Scientist: The target is a bacterial amidohydrolase-related domain-containing protein.

Target sequence: MKSDALLAGLKLIGSKGLSFDLQLIPGLIPATCEILQDVPNTKVALCHAGSPHDRSVSGLKDFSRSIAGLANLKNVTCKLSGLGMFDHNWTPESITPIVDTCLNQFGENRCMFGSNFPVDSLYSNYSKLVKSYKDIIPDDCHLSVFYSVAKHFYFDKV

Starting binder: MIFLRLLKFVIKKAKNGIIVLAFYFDSDDDDDKDPIIMVTQPMPDTEENREILKEIAKAFMKS

A model of the two together, with the target as the first chain:
């Protein structure tokens, strides 16, 4: 929907100096890109890297195409969260292509690690998940992804 | 053109005196799929901040 109410609400969030977290399914990414183009001054955190549930070769290719539109929007930051939510049998290897795609598309300065906020984390083993992200993400990106991007996104003035 | 329908909104109180405003939208089709969820950044639970969240919610309800 591109109603005046939707755009007014999203713009008002930004005018108050606030950001919002966005959770959606991949099929809605194109429409969301169209909406967000009209709200460039409101910061958006994309939850769960856009919820890529299809981890096959073709699914990862479709994911990469879909997320590129959001990555072109400078007000969108990718939140590396919830990737184990759709597959309890996840491994570091199974999420590596997703994490690599996000780092490549958004850059280390627009990727941040995050829990599933405001809902309590659905992860049963938070420490194991954090270790896996540290192993996957290049060491020279750690300060950005685990600290600086989130600090800037949530606490620094635009 | 895709039509997003506001399903509900709620001001949620988290631990340590933090509030957020959550919005839930779906598409206008018959499909009962997962909604689009938007959540404002966390802020201290104060009367001033609650009024800000209420103002935002009003903006989403007007057409």
């Amino acid at each position: 929907m591109k109603s005046d109410a939707l755009l007014a609400g999203l713009k008002l969030i930004g005018s108050k100096g606030l950001s919002f977290d966005l959770q959606l399914i991949p099929g809605l990414i194109p429409a969301t890109c169209e909406i967000l183009q009209d709200v460039p001054n409101t910061k958006v955190a994309l939850c769960h890297a856009g919820s890529p549930h299809d981890r096959s070769v073709s699914g990862l290719k479709d994911f990469s195409r879909s997320i590129a539109g959001l990555a072109n929007l400078k007000n969108v930051t990718c939140k590396l969260s919830g990737l184990g939510m759709f597959d309890h049998n996840w491994t570091p290897e199974s999420i590596t292509p997703i994490v690599d795609t996000c780092l490549n598309q958004f850059g280390e300065n627009r990727c941040m690690f995050g829990s599933n906020f405001p809902v309590d984390s659905l992860y049963s083993n938070y420490s194991k998940l954090v270790k896996s992200y540290k192993d996957i993400i290049p060491d020279d990106c750690h300060l950005s992804v685990f600290y600086s991007v989130a600090k800037h996104f949530y606490f620094d003035k635009v | 053109m895709i039509f997003l329908r506001l399903l509900k909104f709620v001001i949620k109180k988290a631990k340590n005196g933090i509030i957020v405003l959550a919005f839930y939208f779906d598409s206008d089709d018959d499909d009962d799929k997962d909604p689009i969820i938007m959540v404002t950044q966390p802020m201290p639970d104060t009367e001033e901040n609650r009024e800000i969240l209420k103002e935002i919610a009003k903006a989403f309800m007007k057409s």

All structures and binding effects here are computed, not measured. What does P35T/I36M do in the binder's third strand?

Colleague: It is predicted to boost binding, and becomes the working design. M36 trades isoleucine's contact with target L28 for L22 and L24, while T35, like the proline, only grazes the target. Binder L4 picks up L28, and binder M38 loses target L22. Methionine's flexibility may suit these leucines, or removing proline may help the strand; the effects aren't separated.

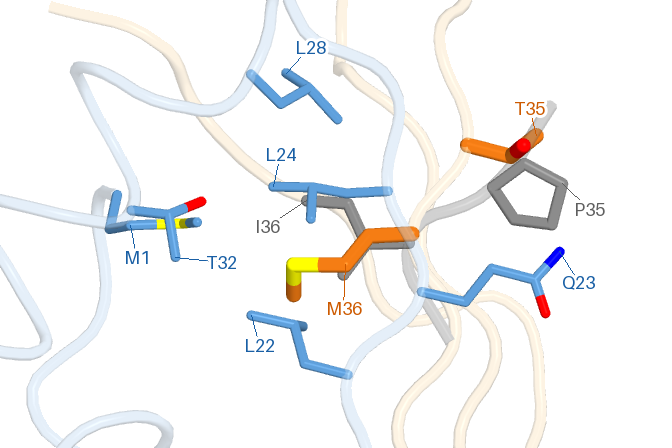
P35T/I36M near target L22, Q23, L24 and L28, with old side chains gray, new ones orange and target residues blue. Throughout, dashed lines are the polar contacts of just the one model drawn; the discussion ignores those that don't recur across predictions.

Scientist: What about V39T in the same strand?

Colleague: It scores about level, so V39 stays. Either residue bonds to target D21 backbone to backbone, which probably explains why adding a hydroxyl matters little.

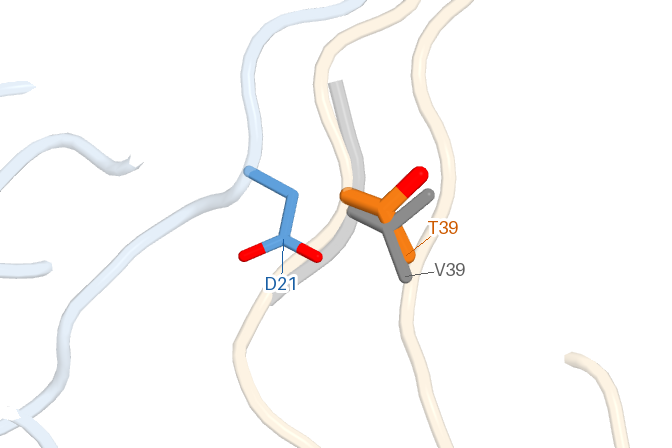
V39T beside target D21.

Scientist: And Q41N/I56R?

Colleague: That scores far below the working design. Q41, in a binder loop, hydrogen-bonds to target S19 and touches L18, while I56, in the binder's helix, rests on target L12 and I13. The variant has no reliable predicted placement, so its contacts can't be read. A charge against those hydrophobic residues could be costly, but neither substitution is isolated.

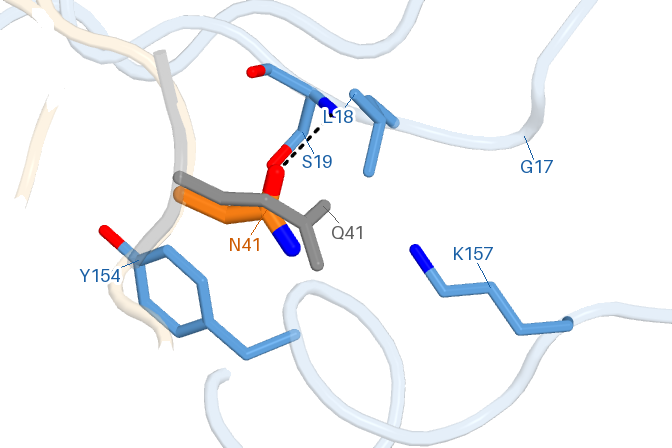
Q41N with target L18, S19 and Y154.

Scientist: What happens with A59L in the helix?

Colleague: It is predicted to diminish binding. Alanine only brushes the target's helix, whereas leucine presses against its A8, G9 and L12. Added contact doesn't help, perhaps because the helices sit too close for leucine.

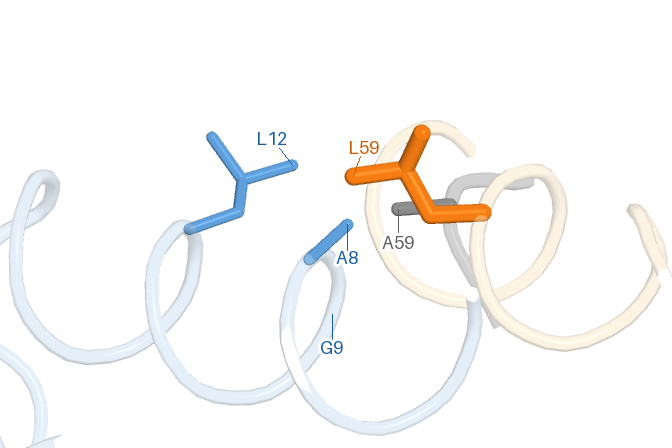
A59L facing target A8, G9 and L12.

Scientist: And next door, F60W?

Colleague: It scores below the working design. Tryptophan keeps phenylalanine's contacts with target L6, G9, L10 and I13, adding M1 and hydrogen bonds to the backbone of A5 and L6. Those gains don't explain the drop, though the larger ring may fit less comfortably.

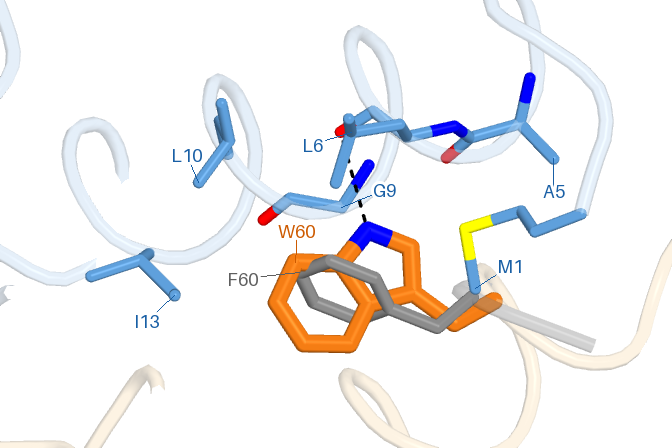
F60W among target A5, L6, G9, L10 and I13.

Scientist: How does M36V/V39K/Q41H/E55Y fare?

Colleague: Predicted binding falls sharply. V36 touches target L24 and L28 instead of L22 and L24, and K39 retains the backbone bond to target D21. H41 meets target Y154 but loses L18 and glutamine's side-chain bonding to S19. In the helix, Y55 lies against target L12 and K16 without glutamate's salt bridge to that lysine. The polar losses are plausible causes, though none is tested alone.

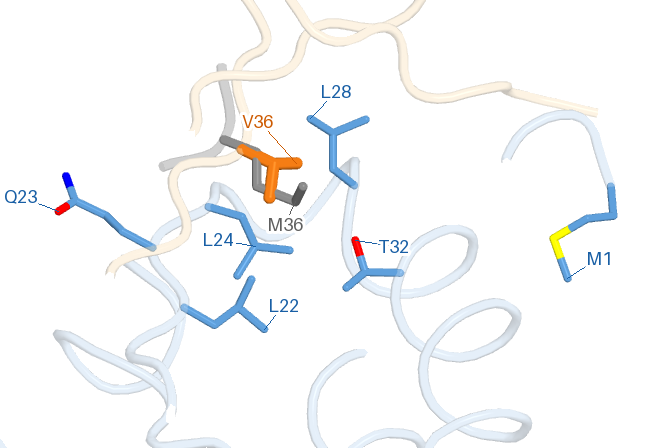
M36V near target L22, L24 and L28.

Scientist: What does M38V do in the third strand?

Colleague: This variant scores above the working design and replaces it. Valine touches target L10 and F20 just as methionine does, while binder M36 gains target L6 and binder Q41 settles against target S19. Compact and branched near the backbone, valine favors strands, so it may steady this one and let its neighbors fit better.

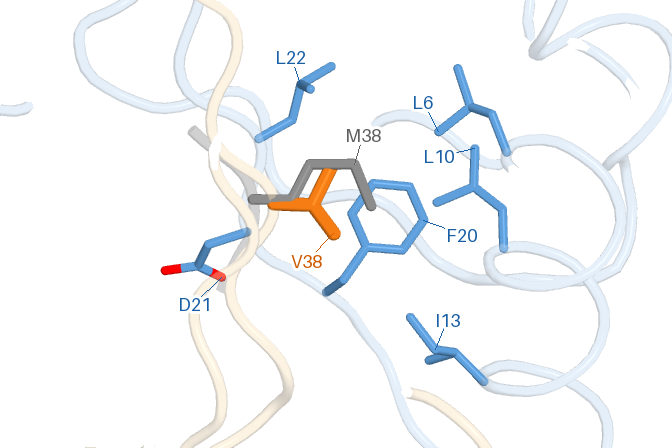
M38V beside target L10 and F20.

Scientist: What about L4T/I37G/Q41N/K62L?

Colleague: Together they are predicted to diminish binding. T4, in the first strand, loses leucine's hold on target L6 and L28, though binder F3 takes up both. G37 keeps the backbone bond to target Q23 but has no side chain to lay against it. N41 retains some of the bonding to target S19, and position 62 still only skims target A5. Lost packing may contribute, but the causes are entangled.

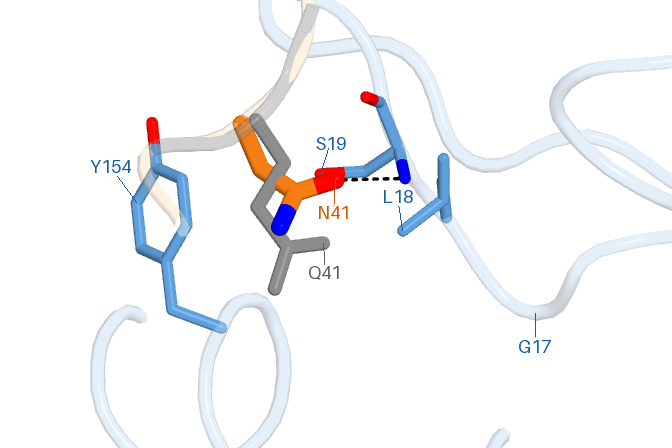
Q41N near target L18, S19 and Y154.

Scientist: And L4F/F25S/Q41E/E55W?

Colleague: It scores far below the working design. F4 reaches target L6, A31 and I35, while S25, in the second strand, gives up phenylalanine's contact with target L6. E41 keeps the hydrogen bonds to target S19 and adds a salt bridge to K157. W55 covers target L12 and K16 but cannot pair with the lysine's charge. The losses at 25 and 55 may outweigh the gains.

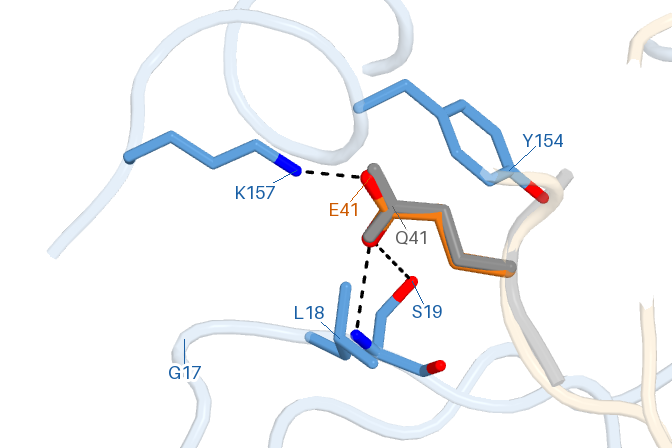
Q41E with target L18, S19 and K157.

Scientist: How about T40F in the third strand?

Colleague: The prediction is diminished binding. Threonine makes only glancing contact, whereas phenylalanine lies against target I13 and L18. Meanwhile binder M36, V38 and Q41 lose target L24, L10 and L18, respectively, suggesting that the ring pushes the strand out of position.

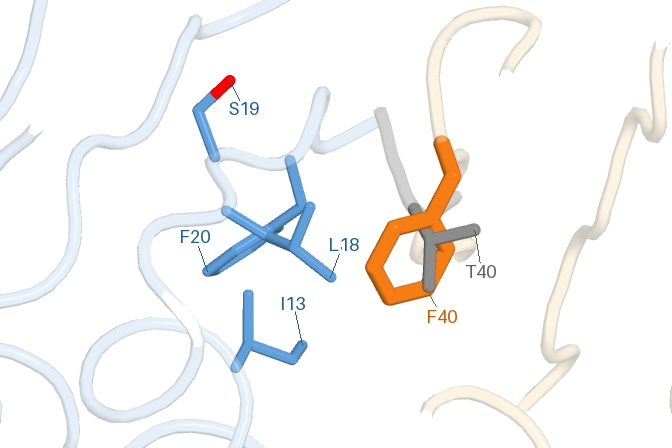
T40F among target I13, L18, S19 and F20.

Scientist: What comes of L4F/A22V/T35R/A59T?

Colleague: It is predicted to boost binding, and is carried forward as the working design. F4 keeps target L6 and L28, extends to A31 and I35, and hydrogen-bonds to S3 through its backbone. T59, smaller than the leucine tried there, nestles against target A8 and G9. V22 makes no consistent contact, and R35 remains peripheral. Fuller hydrophobic coverage by F4 is an appealing explanation, but L4F also appears in the previous multiple substitution, which fares badly, and is never isolated.

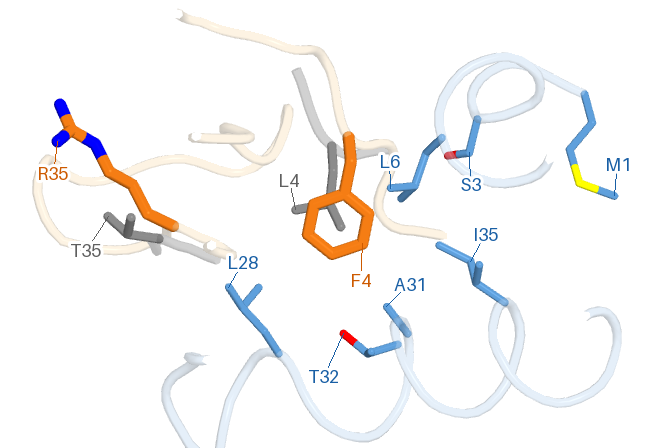
L4F and T35R with target S3, L6, L28, A31 and I35.

Scientist: And K62R, near the binder's end?

Colleague: Predicted binding is essentially unchanged, so K62 remains. Lysine brushes target A5, and arginine brushes A5 and A8. Both are positively charged and probably too marginal to matter.

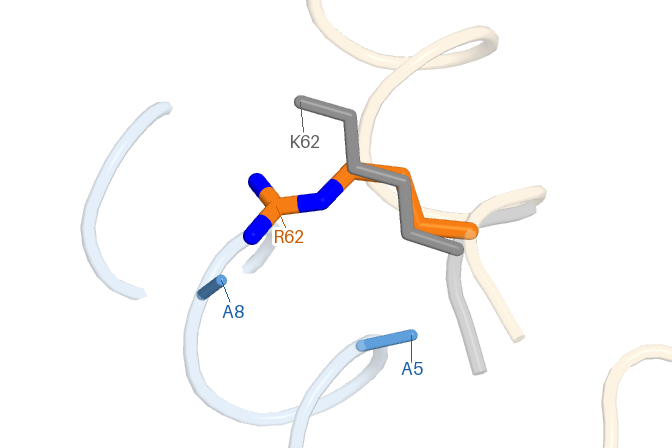
K62R near target A5 and A8.

Scientist: What about F3E/R35G/M36L/Q41S?

Colleague: It roughly ties with the working design, which stays. E3 loses phenylalanine's packing against target K2, and G35, like arginine, hardly engages. L36 keeps target L22 and exchanges L6 for L24 and L28. S41 loses target L18 but still hydrogen-bonds to the backbone of S19. Keeping a hydrophobic residue at 36 and a polar one at 41 may suffice here, although opposing effects could cancel.

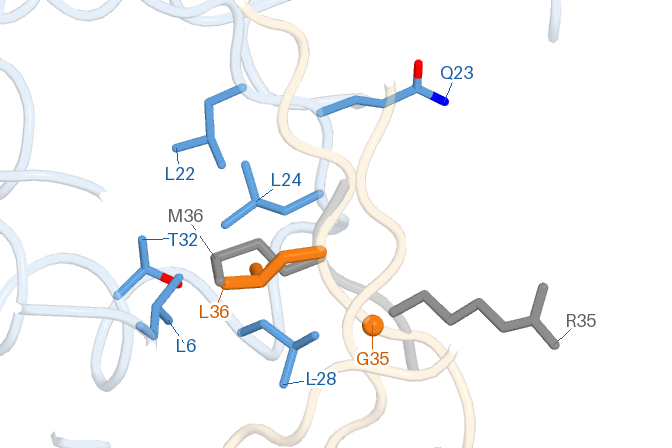
M36L and R35G near target L6, L22, L24 and L28.

Scientist: How does F3Q/S27F/I56A/K62F compare?

Colleague: It falls far below the working design. Q3 loosens the contact with target K2, F27 in the second strand gains target L28, and F62 has no lasting contact. A56 loses target I13 and scarcely reaches L12. A gap between the helices is a likely cost, though I56A isn't tested alone.

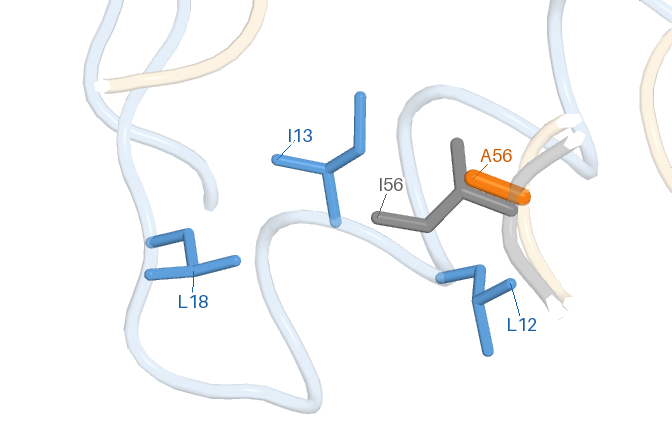
I56A facing target L12, I13 and L18.

Scientist: And F4N/D34E?

Colleague: That pair is predicted to diminish binding. Polar N4 leaves the hydrophobic patch of target L6, L28, A31 and I35 for K2 and S3, and binder F3 covers only part of it instead. E34, in a loop, touches target I25 and L28 just as aspartate does, making position 4 the likelier cause.

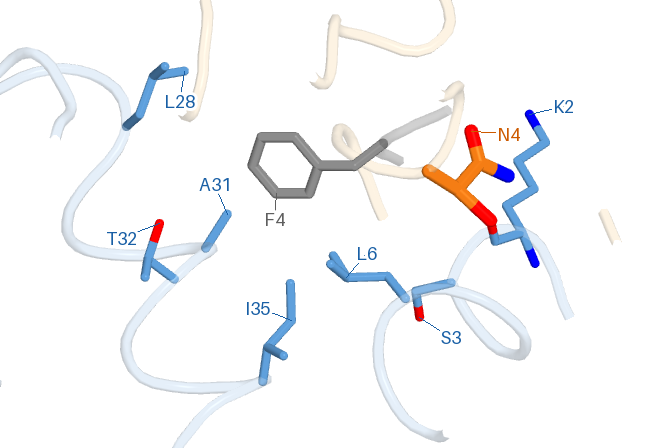
F4N with target K2, S3, L6, L28, A31 and I35.

Scientist: What does Q41F do?

Colleague: It scores below the working design. The ring lies against target I13, L18 and F20, but all of this residue's hydrogen bonding to S19 disappears. The backbone bond to target Q23 passes from binder I37 to V38, and binder M36 loses target L6 and L22. The strand seems to slip out of register without its polar anchor.

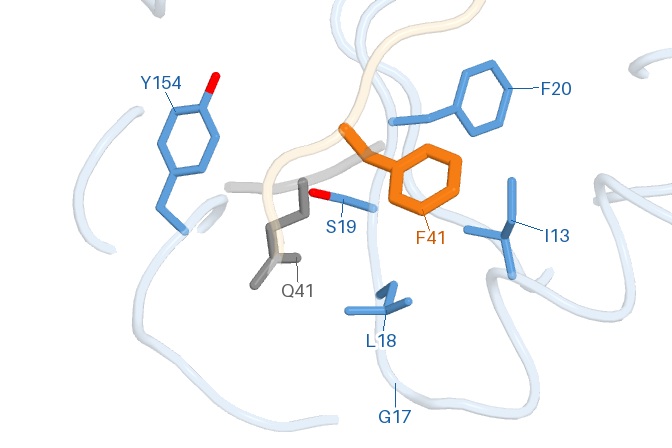
Q41F among target I13, L18, S19 and F20.

Scientist: Which design is best overall?

Colleague: The one carrying L4F/A22V/P35R/I36M/M38V/A59T, which scores far above the start and has a confidently predicted interface.

Final binder: MIFFRLLKFVIKKAKNGIIVLVFYFDSDDDDDKDRMIVVTQPMPDTEENREILKEIAKTFMKS

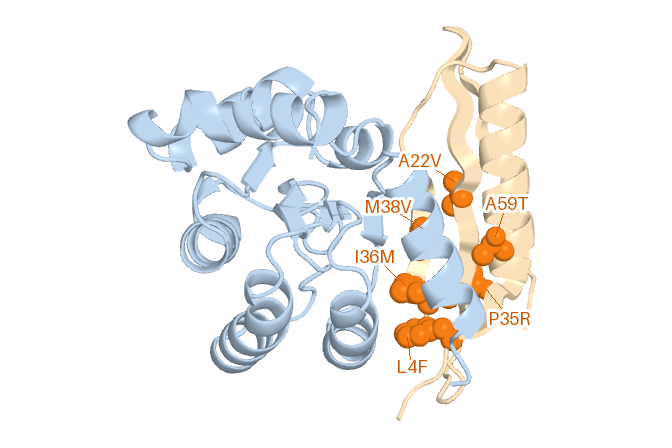
The final complex, with the target pale blue, the binder pale orange and side chains that differ from the start as orange spheres.

Scientist: So what does this target want from a binder?

Colleague: The predictions favor a strand paired with the target's own, with binder I37, V39 and Q41 making backbone bonds to target Q23, D21 and S19. Position 41 seems to need a polar residue: glutamine is retained and serine tolerated in one combination, while asparagine, histidine and glutamate appear only in lower-scoring combinations. Valine is favored at 38, against target L10 and F20, and methionine or perhaps leucine at 36, against target L22.

The preferred design also covers the target's helices with hydrophobic side chains: binder F4 on L6, L28, A31 and I35, binder F25 on L6, binder I56 on L12 and I13, and binder F60 on L6, G9, L10 and I13. Binder E55 supplies a negative partner for target K16, and a small residue suits 59. Positions 35 and 62 look more permissive.

The predictions argue against aromatic rings at 40 or 41, leucine at 59 and tryptophan at 60, all of which add packing yet score lower. More tentatively, they discourage small polar residues at 4 or 25, shrinking or charging 56, and giving up the salt bridge at 55.